# Side chains at the interface of a minibinder and a bacterial surface protein

The target is a cell surface protein from Chromobacteriaceae, or possibly one domain of it: MKYTLIALACLVSLPAAAGNATNPDVKKFVDAADLCEHFLGEIGGPGSAKEQKQLVNKANRYCDVAKRQFKKVDAKYKTDKEVQTILDDYRDELED

The starting design is a minibinder of 63 residues: MNPAEKKADELIIQLKKAHDPDEIESLFSQIDALMANNDLEDGQTGAMKYEKKMARKRLAAKQ

Structure prediction before any mutation:
């Protein structure tokens, strides 16, 4: 692949999709929140009791990170309507 | 496994599959009561809240 600089285009593609967080801390939050939701969505699926316990433990860890970042971003961007709209999608599970 | 944790898993499974608005509303009420009356782990309460969000989105998409 002679154009590995096309990896730069992946960054451009990301901005178009999700009310892109032009701010690095908002992007960091969204990445953490998506990992949290990934593991939350895996709970209640197939697998042994041990596998389900491992999923709950992972959800606890990743969602703790996301909750801390939620609190920081919510406070910092209190008056930013675009950021508040992004946060509102996660508020039920991530706001303490 | 304690009974509240077992019930939480059952409600999560049922809610993932539910598309009927009356069934979804009934499951919401059961989930809310379970969380109000029991100390569940954050991962389980998070999962139930997440599945409620997904079910709300399914209902909205049908309009």
């Amino acid at each position: 692949m002679k154009y590995t600089l096309i990896a730069l285009a992946c960054l451009v593609s990301l901005p178009a999709a999700a009310g892109n967080a032009t701010n690095p801390d908002v992007k960091k939050f969204v990445d953490a929140a998506d990992l949290c939701e990934h593991f939350l969505g895996e709970i209640g699926g197939p697998g042994s009791a041990k596998e389900q316990k491992q999923l709950v433990n992972k959800a606890n860890r990743y969602c703790d990170v996301a909750k801390r970042q939620f609190k920081k971003v919510d406070a910092k961007y209190k008056t930013d309507k675009e950021v508040q709209t992004i946060l509102d999608d996660y508020r039920d599970e991530l706001e303490d | 496994m304690n009974p509240a944790e077992k019930k939480a898993d059952e409600l999560i499974i049922q809610l993932k599959k539910a598309h009927d608005p009356d069934e979804i509303e009934s499951l919401f009420s059961q989930i809310d009561a379970l969380m109000a009356n029991n100390d569940l782990e954050d991962g389980q309460t998070g999962a139930m809240k997440y599945e409620k969000k997904m079910a709300r989105k399914r209902l909205a998409a049908k309009q």

The site on the target includes an acidic patch formed by E37, D89, D92 and E93, a loop from I43 to G45, and a helical stretch carrying Q52, K53, V56 and N60. The binder faces it mainly with helices 1 and 3.

All structures and binding outcomes here are computed predictions, not measurements. Each trial makes one edit to the reference, the best design so far, which at first is the starting design.

## The acidic patch and the neighboring loop

Trial 1 makes K53E in binder helix 3, and predicted affinity is far lower. The original lysine forms salt bridges with target E37, D89 and E93 and hydrogen bonds to the D89 backbone. The variant has no reliable bound arrangement, plausibly because glutamate brings a negative charge into an already negative patch.

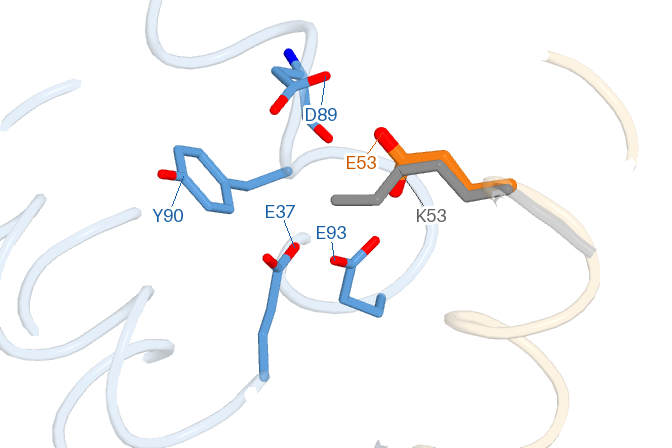
K53E overlaid on the reference pose, with the old side chain in gray, the new one in orange and target E37, D89, Y90 and E93 in blue. In every panel, a dashed line is a polar contact in that particular model; some don't hold up in repeat predictions, and the text doesn't count them.

Trial 2, I12Q in helix 1, gives a much poorer predicted binder. Isoleucine rests against target I43, whereas the glutamine variant cannot be placed with confidence. A polar amide is probably a poor partner for that hydrophobic side chain.

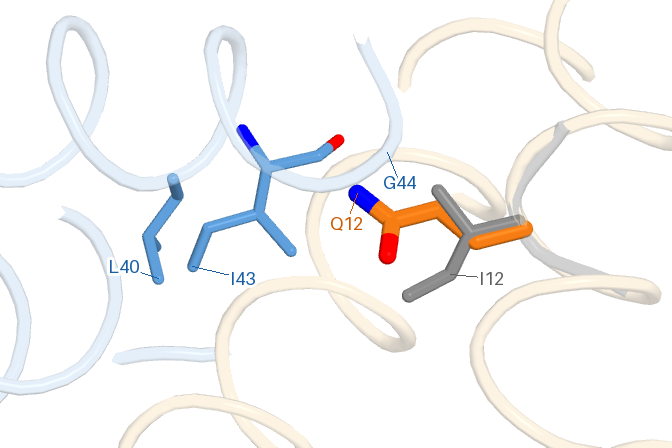
I12Q overlaid on the reference pose beside target L40, I43 and G44.

In trial 3, K57H in helix 3 is strongly disfavored by the calculation. Lysine pairs with target D89, and with histidine the binding mode becomes uncertain. Shorter and mostly neutral, histidine is unlikely to replace that salt bridge.

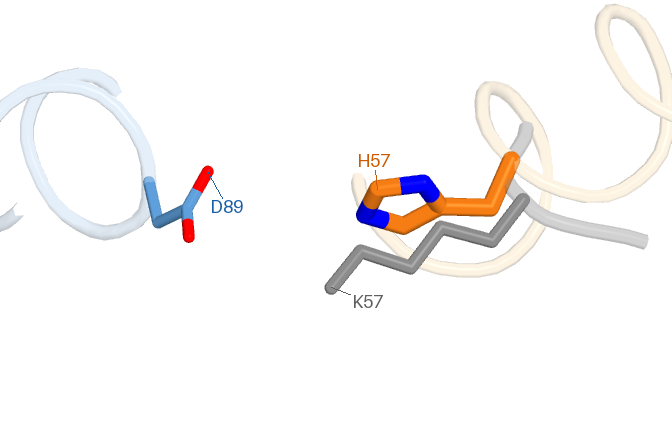
K57H beside target D89.

Trial 4 tries K53R, which underperforms in silico. Arginine keeps the salt bridges to target E37 and E93 and the hydrogen bond to the D89 backbone, but lies against D89 without pairing with its charge. Binder K57 also loses its bridge to D89. The bulkier group seems to disturb the network despite keeping the positive charge.

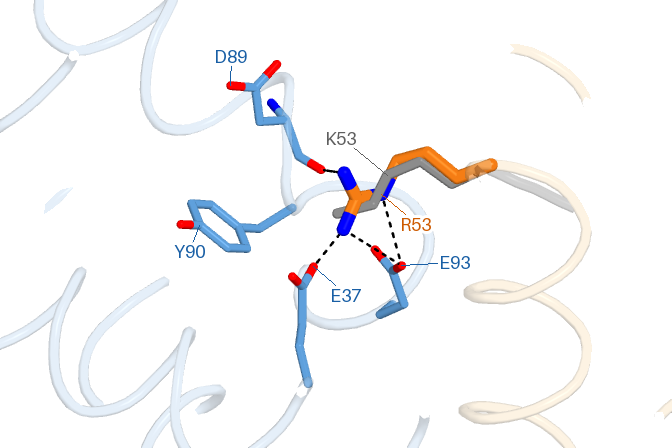
K53R among target E37, D89, Y90 and E93.

Trial 5, K16Q in helix 1, is predicted to be very harmful. Lysine hydrogen bonds to the backbone of target G41 and I43 and touches G44. No dependable pose emerges with glutamine, which can donate hydrogen bonds but may lack the reach and charge that suit these carbonyls.

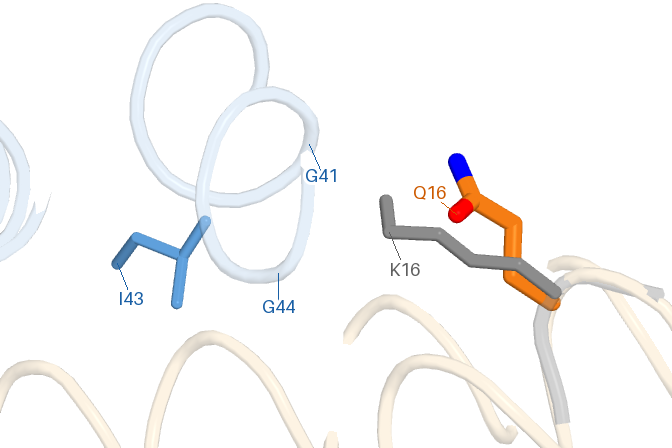
K16Q overlaid on the reference pose near target G41, I43 and G44.

With K53N in trial 6, predicted affinity is much lower. A short, neutral asparagine replaces the lysine that bridges target E37, D89 and E93, and the complex is no longer well defined. This suggests that losing the long cation is costly even without adding a repelling charge.

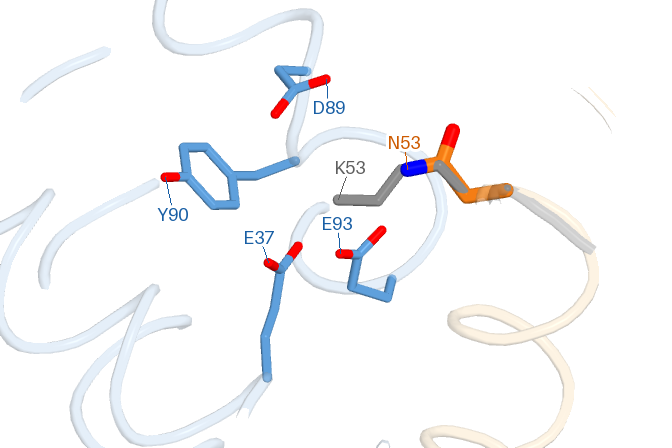
K53N overlaid on the reference pose among target E37, D89, Y90 and E93.

## Along helix 3 and across to the target loop

Trial 7 introduces G43M and yields a far poorer predicted binder. Binder G43, near the beginning of helix 3, hydrogen bonds through its backbone to target N60. Methionine leaves the pose in doubt, perhaps because its side chain obstructs this close approach.

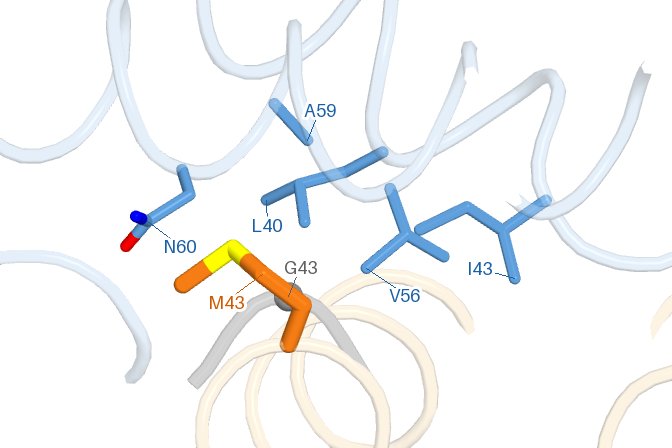
G43M with target L40, I43, V56, A59 and N60.

K57A, in trial 8, underperforms by a wide margin in silico. Alanine cannot form the lysine's salt bridge to target D89, and the variant lacks a convincing pose. Together with histidine, it points to a need for a long, positive side chain here.

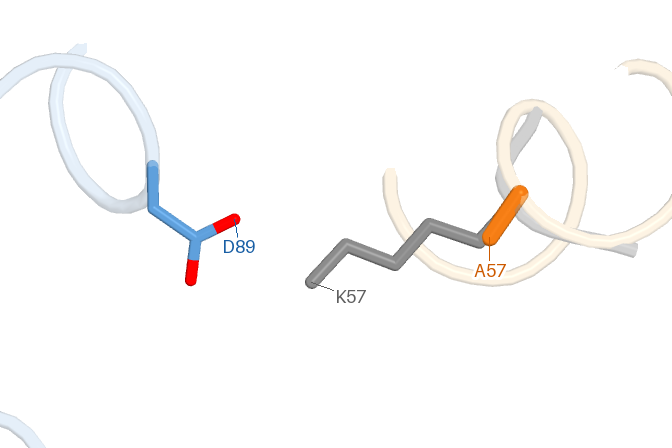
K57A overlaid on the reference pose beside target D89.

Trial 9 puts A47Y into helix 3, and the calculation strongly disfavors it. Alanine sits against target I43, while the tyrosine variant has no trustworthy placement. The space beside the target loop is probably too tight for a ring.

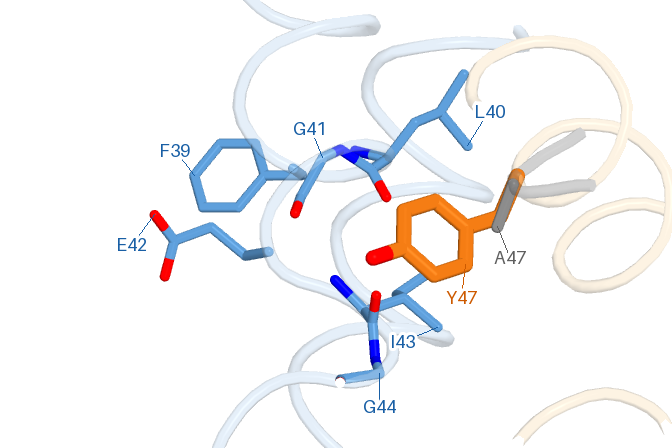
A47Y overlaid on the reference pose along target residues F39 to G44.

For G43F in trial 10, predicted affinity is far lower. Glycine brings the binder backbone up to target N60, but phenylalanine gives no clear bound arrangement. As with methionine, crowding is a reasonable explanation.

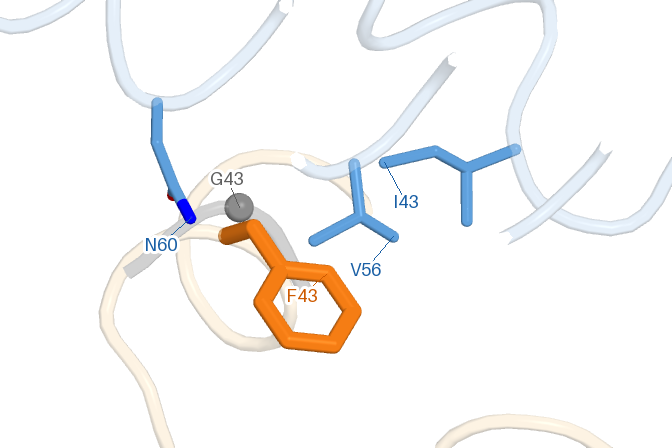
G43F with target I43, V56 and N60.

Trial 11, K16T, produces a much poorer predicted binder. Lysine reaches the backbone of target G41 and I43, whereas threonine leaves the docking uncertain. Like glutamine it is polar but shorter and uncharged, so polarity alone appears insufficient.

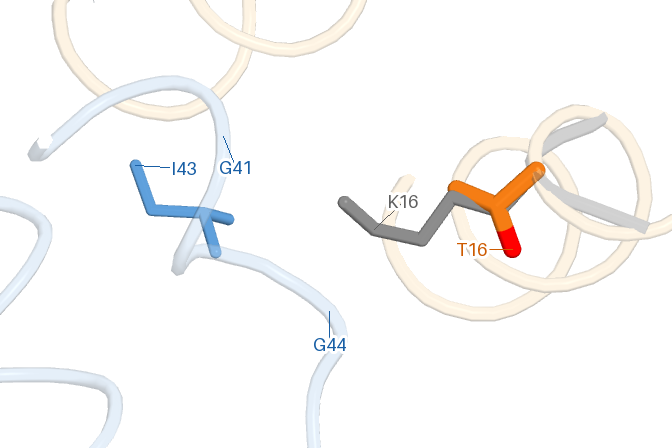
K16T overlaid on the reference pose near target G41, I43 and G44.

In trial 12, R56W in helix 3 is predicted to be highly harmful. Arginine forms a salt bridge with target D92, and the tryptophan variant cannot be positioned reliably. A large neutral ring presumably offers little to this acidic surface.

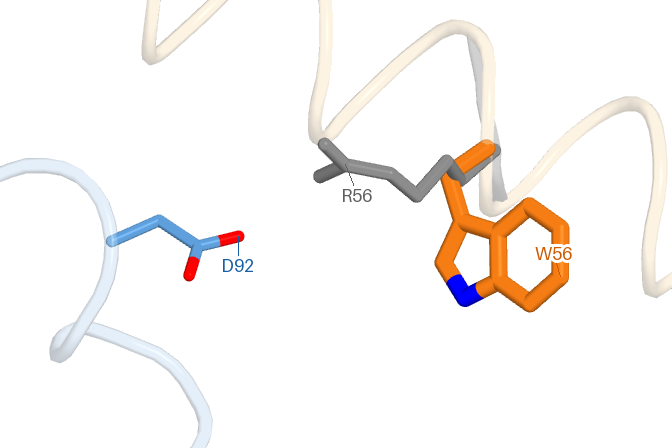
R56W overlaid on the reference pose beside target D92.

Trial 13 tests G43S, which is heavily disfavored by the calculation. The pose with glycine bonded to target N60 again gives way to an uncertain one. Since even serine is costly, the position may need glycine's minimal size or its backbone freedom.

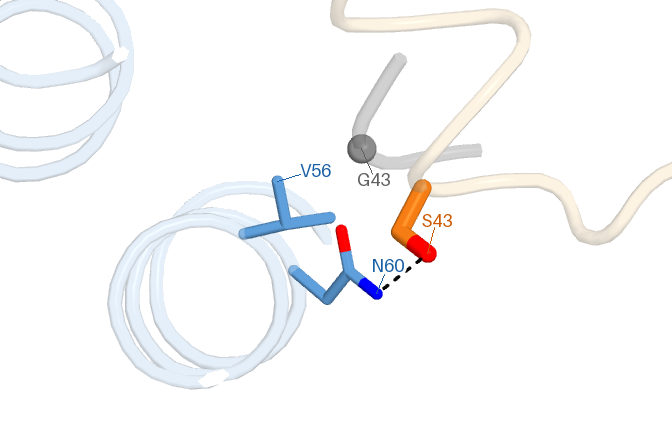
G43S with target V56 and N60.

## The target loop and the helix beyond it

Trial 14 makes I13S in helix 1, and predicted affinity is far higher. Isoleucine leans on target G44, while serine hydrogen bonds to its backbone. A small hydroxyl likely suits the exposed backbone of a glycine. Binder E41 also gains a salt bridge to target K53, which may contribute. This variant becomes the reference.

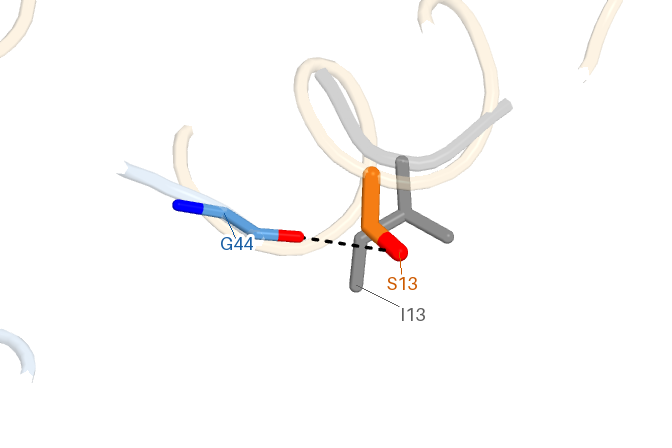
I13S beside target G44.

Trial 15 adds Q44Y in helix 3 and outperforms the reference in silico. Glutamine contacts target V56, and tyrosine spans both V56 and I43, plausibly covering this hydrophobic surface more fully. Elsewhere, binder M1 meets target A49, binder E5 pairs with target K53, and binder D9 settles against target Q52. Q44Y is carried forward with I13S.

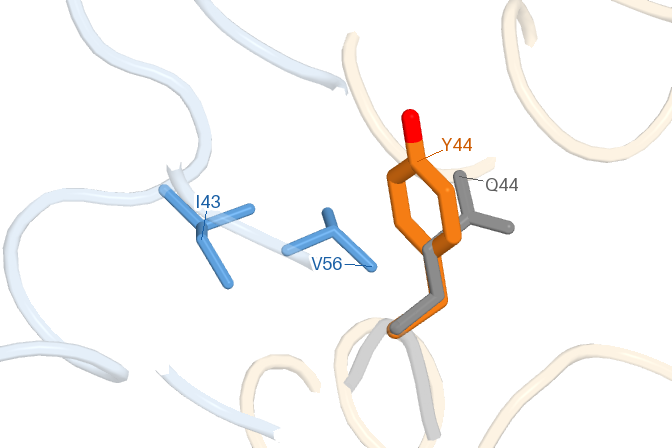
Q44Y with target I43 and V56.

With I12M in trial 16, predicted affinity is essentially unchanged. Methionine touches target I43 and G44 just as isoleucine does, and binder A47 gains contact with target L40. Set beside I12Q, this suggests that hydrophobic character matters more here than exact shape. The reference keeps isoleucine.

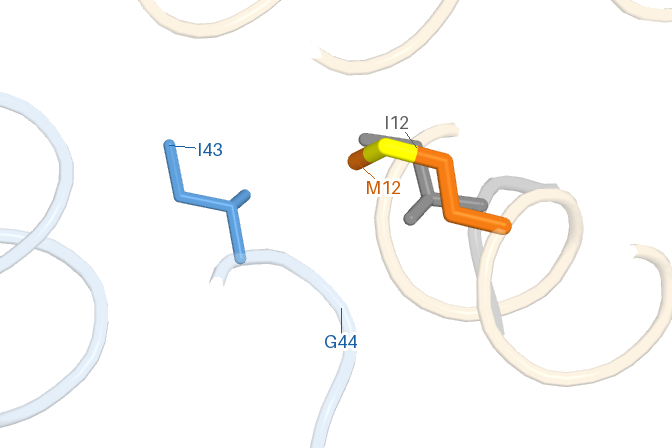
I12M beside target I43 and G44.

Trial 17, E5L in helix 1, gives a poorer predicted binder. Glutamate forms a salt bridge with target K53, whereas leucine finds no lasting contact. Binder D9 also loses touch with target Q52. Either loss could contribute, and the reference retains E5.

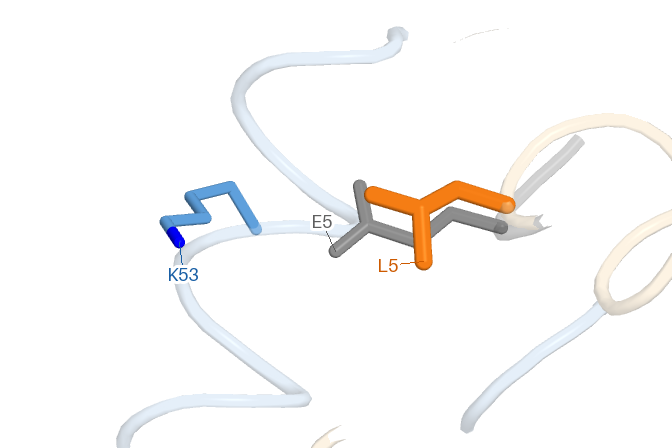
E5L near target K53.

In trial 18, D9I in helix 1 is favored by the calculation. Both side chains lie against target Q52. Meanwhile, binder E5 loses its bridge to target K53, binder E41 leaves target V56, and binder Y44 leaves target I43. These contacts do not explain the gain, though isoleucine may be easier to shield from water than aspartate. The edit is kept.

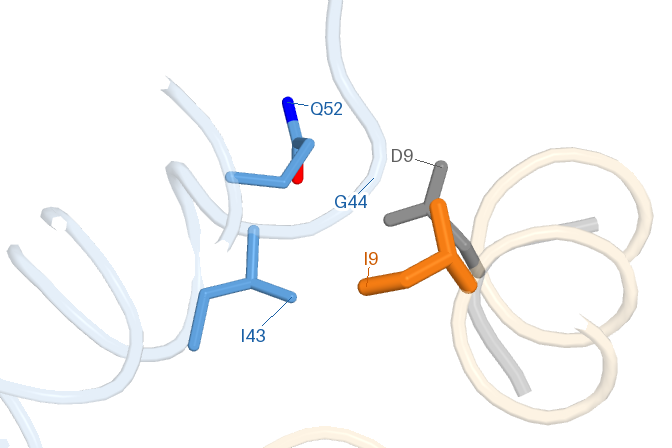
D9I with target I43, G44 and Q52.

## The whole interface

The highest-ranked design combines D9I/I13S/Q44Y and is a far better predicted binder than the start, with a confidently modelled interface: MNPAEKKAIELISQLKKAHDPDEIESLFSQIDALMANNDLEDGYTGAMKYEKKMARKRLAAKQ

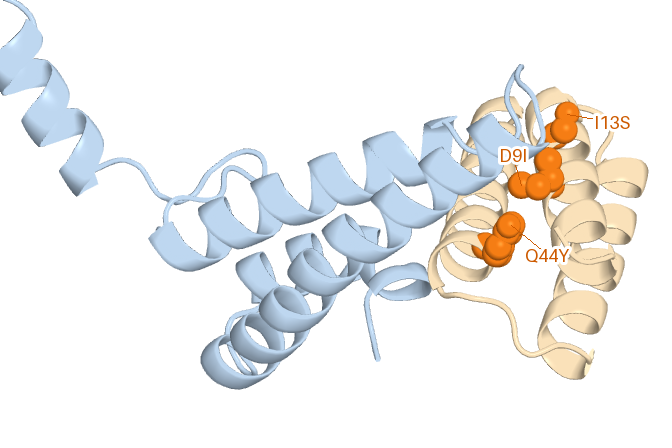
The final complex, with the target in pale blue, the binder in pale orange and the side chains changed by D9I/I13S/Q44Y as orange spheres.

Opposite the target's acidic patch, the predictions favor long, positive side chains. In the final complex, binder K53 pairs with target E37 and E93, binder R56 with target D92, and binder K57 with target D89. Every neutral or acidic replacement tried is strongly disfavored, and even arginine falls short of lysine at binder position 53.

Around the target loop, they favor hydrogen bond donors for the backbone, supplied by binder K16 and S13. The side chain of target I43 appears to want nonpolar company: isoleucine or methionine at binder position 12, and a small alanine at position 47.

Along the adjoining target helix, the preferred binder residues are G43 by target N60, Y44 on target V56 and I9 against target Q52. Glutamate ranks above leucine at binder position 5, although its salt bridge is absent from the final complex.

The binder changes to avoid, according to the predictions, are removing positive charge opposite the acidic patch, swapping K16 for a shorter neutral residue, making position 12 polar, putting a large ring at position 47, and adding even a small side chain at position 43.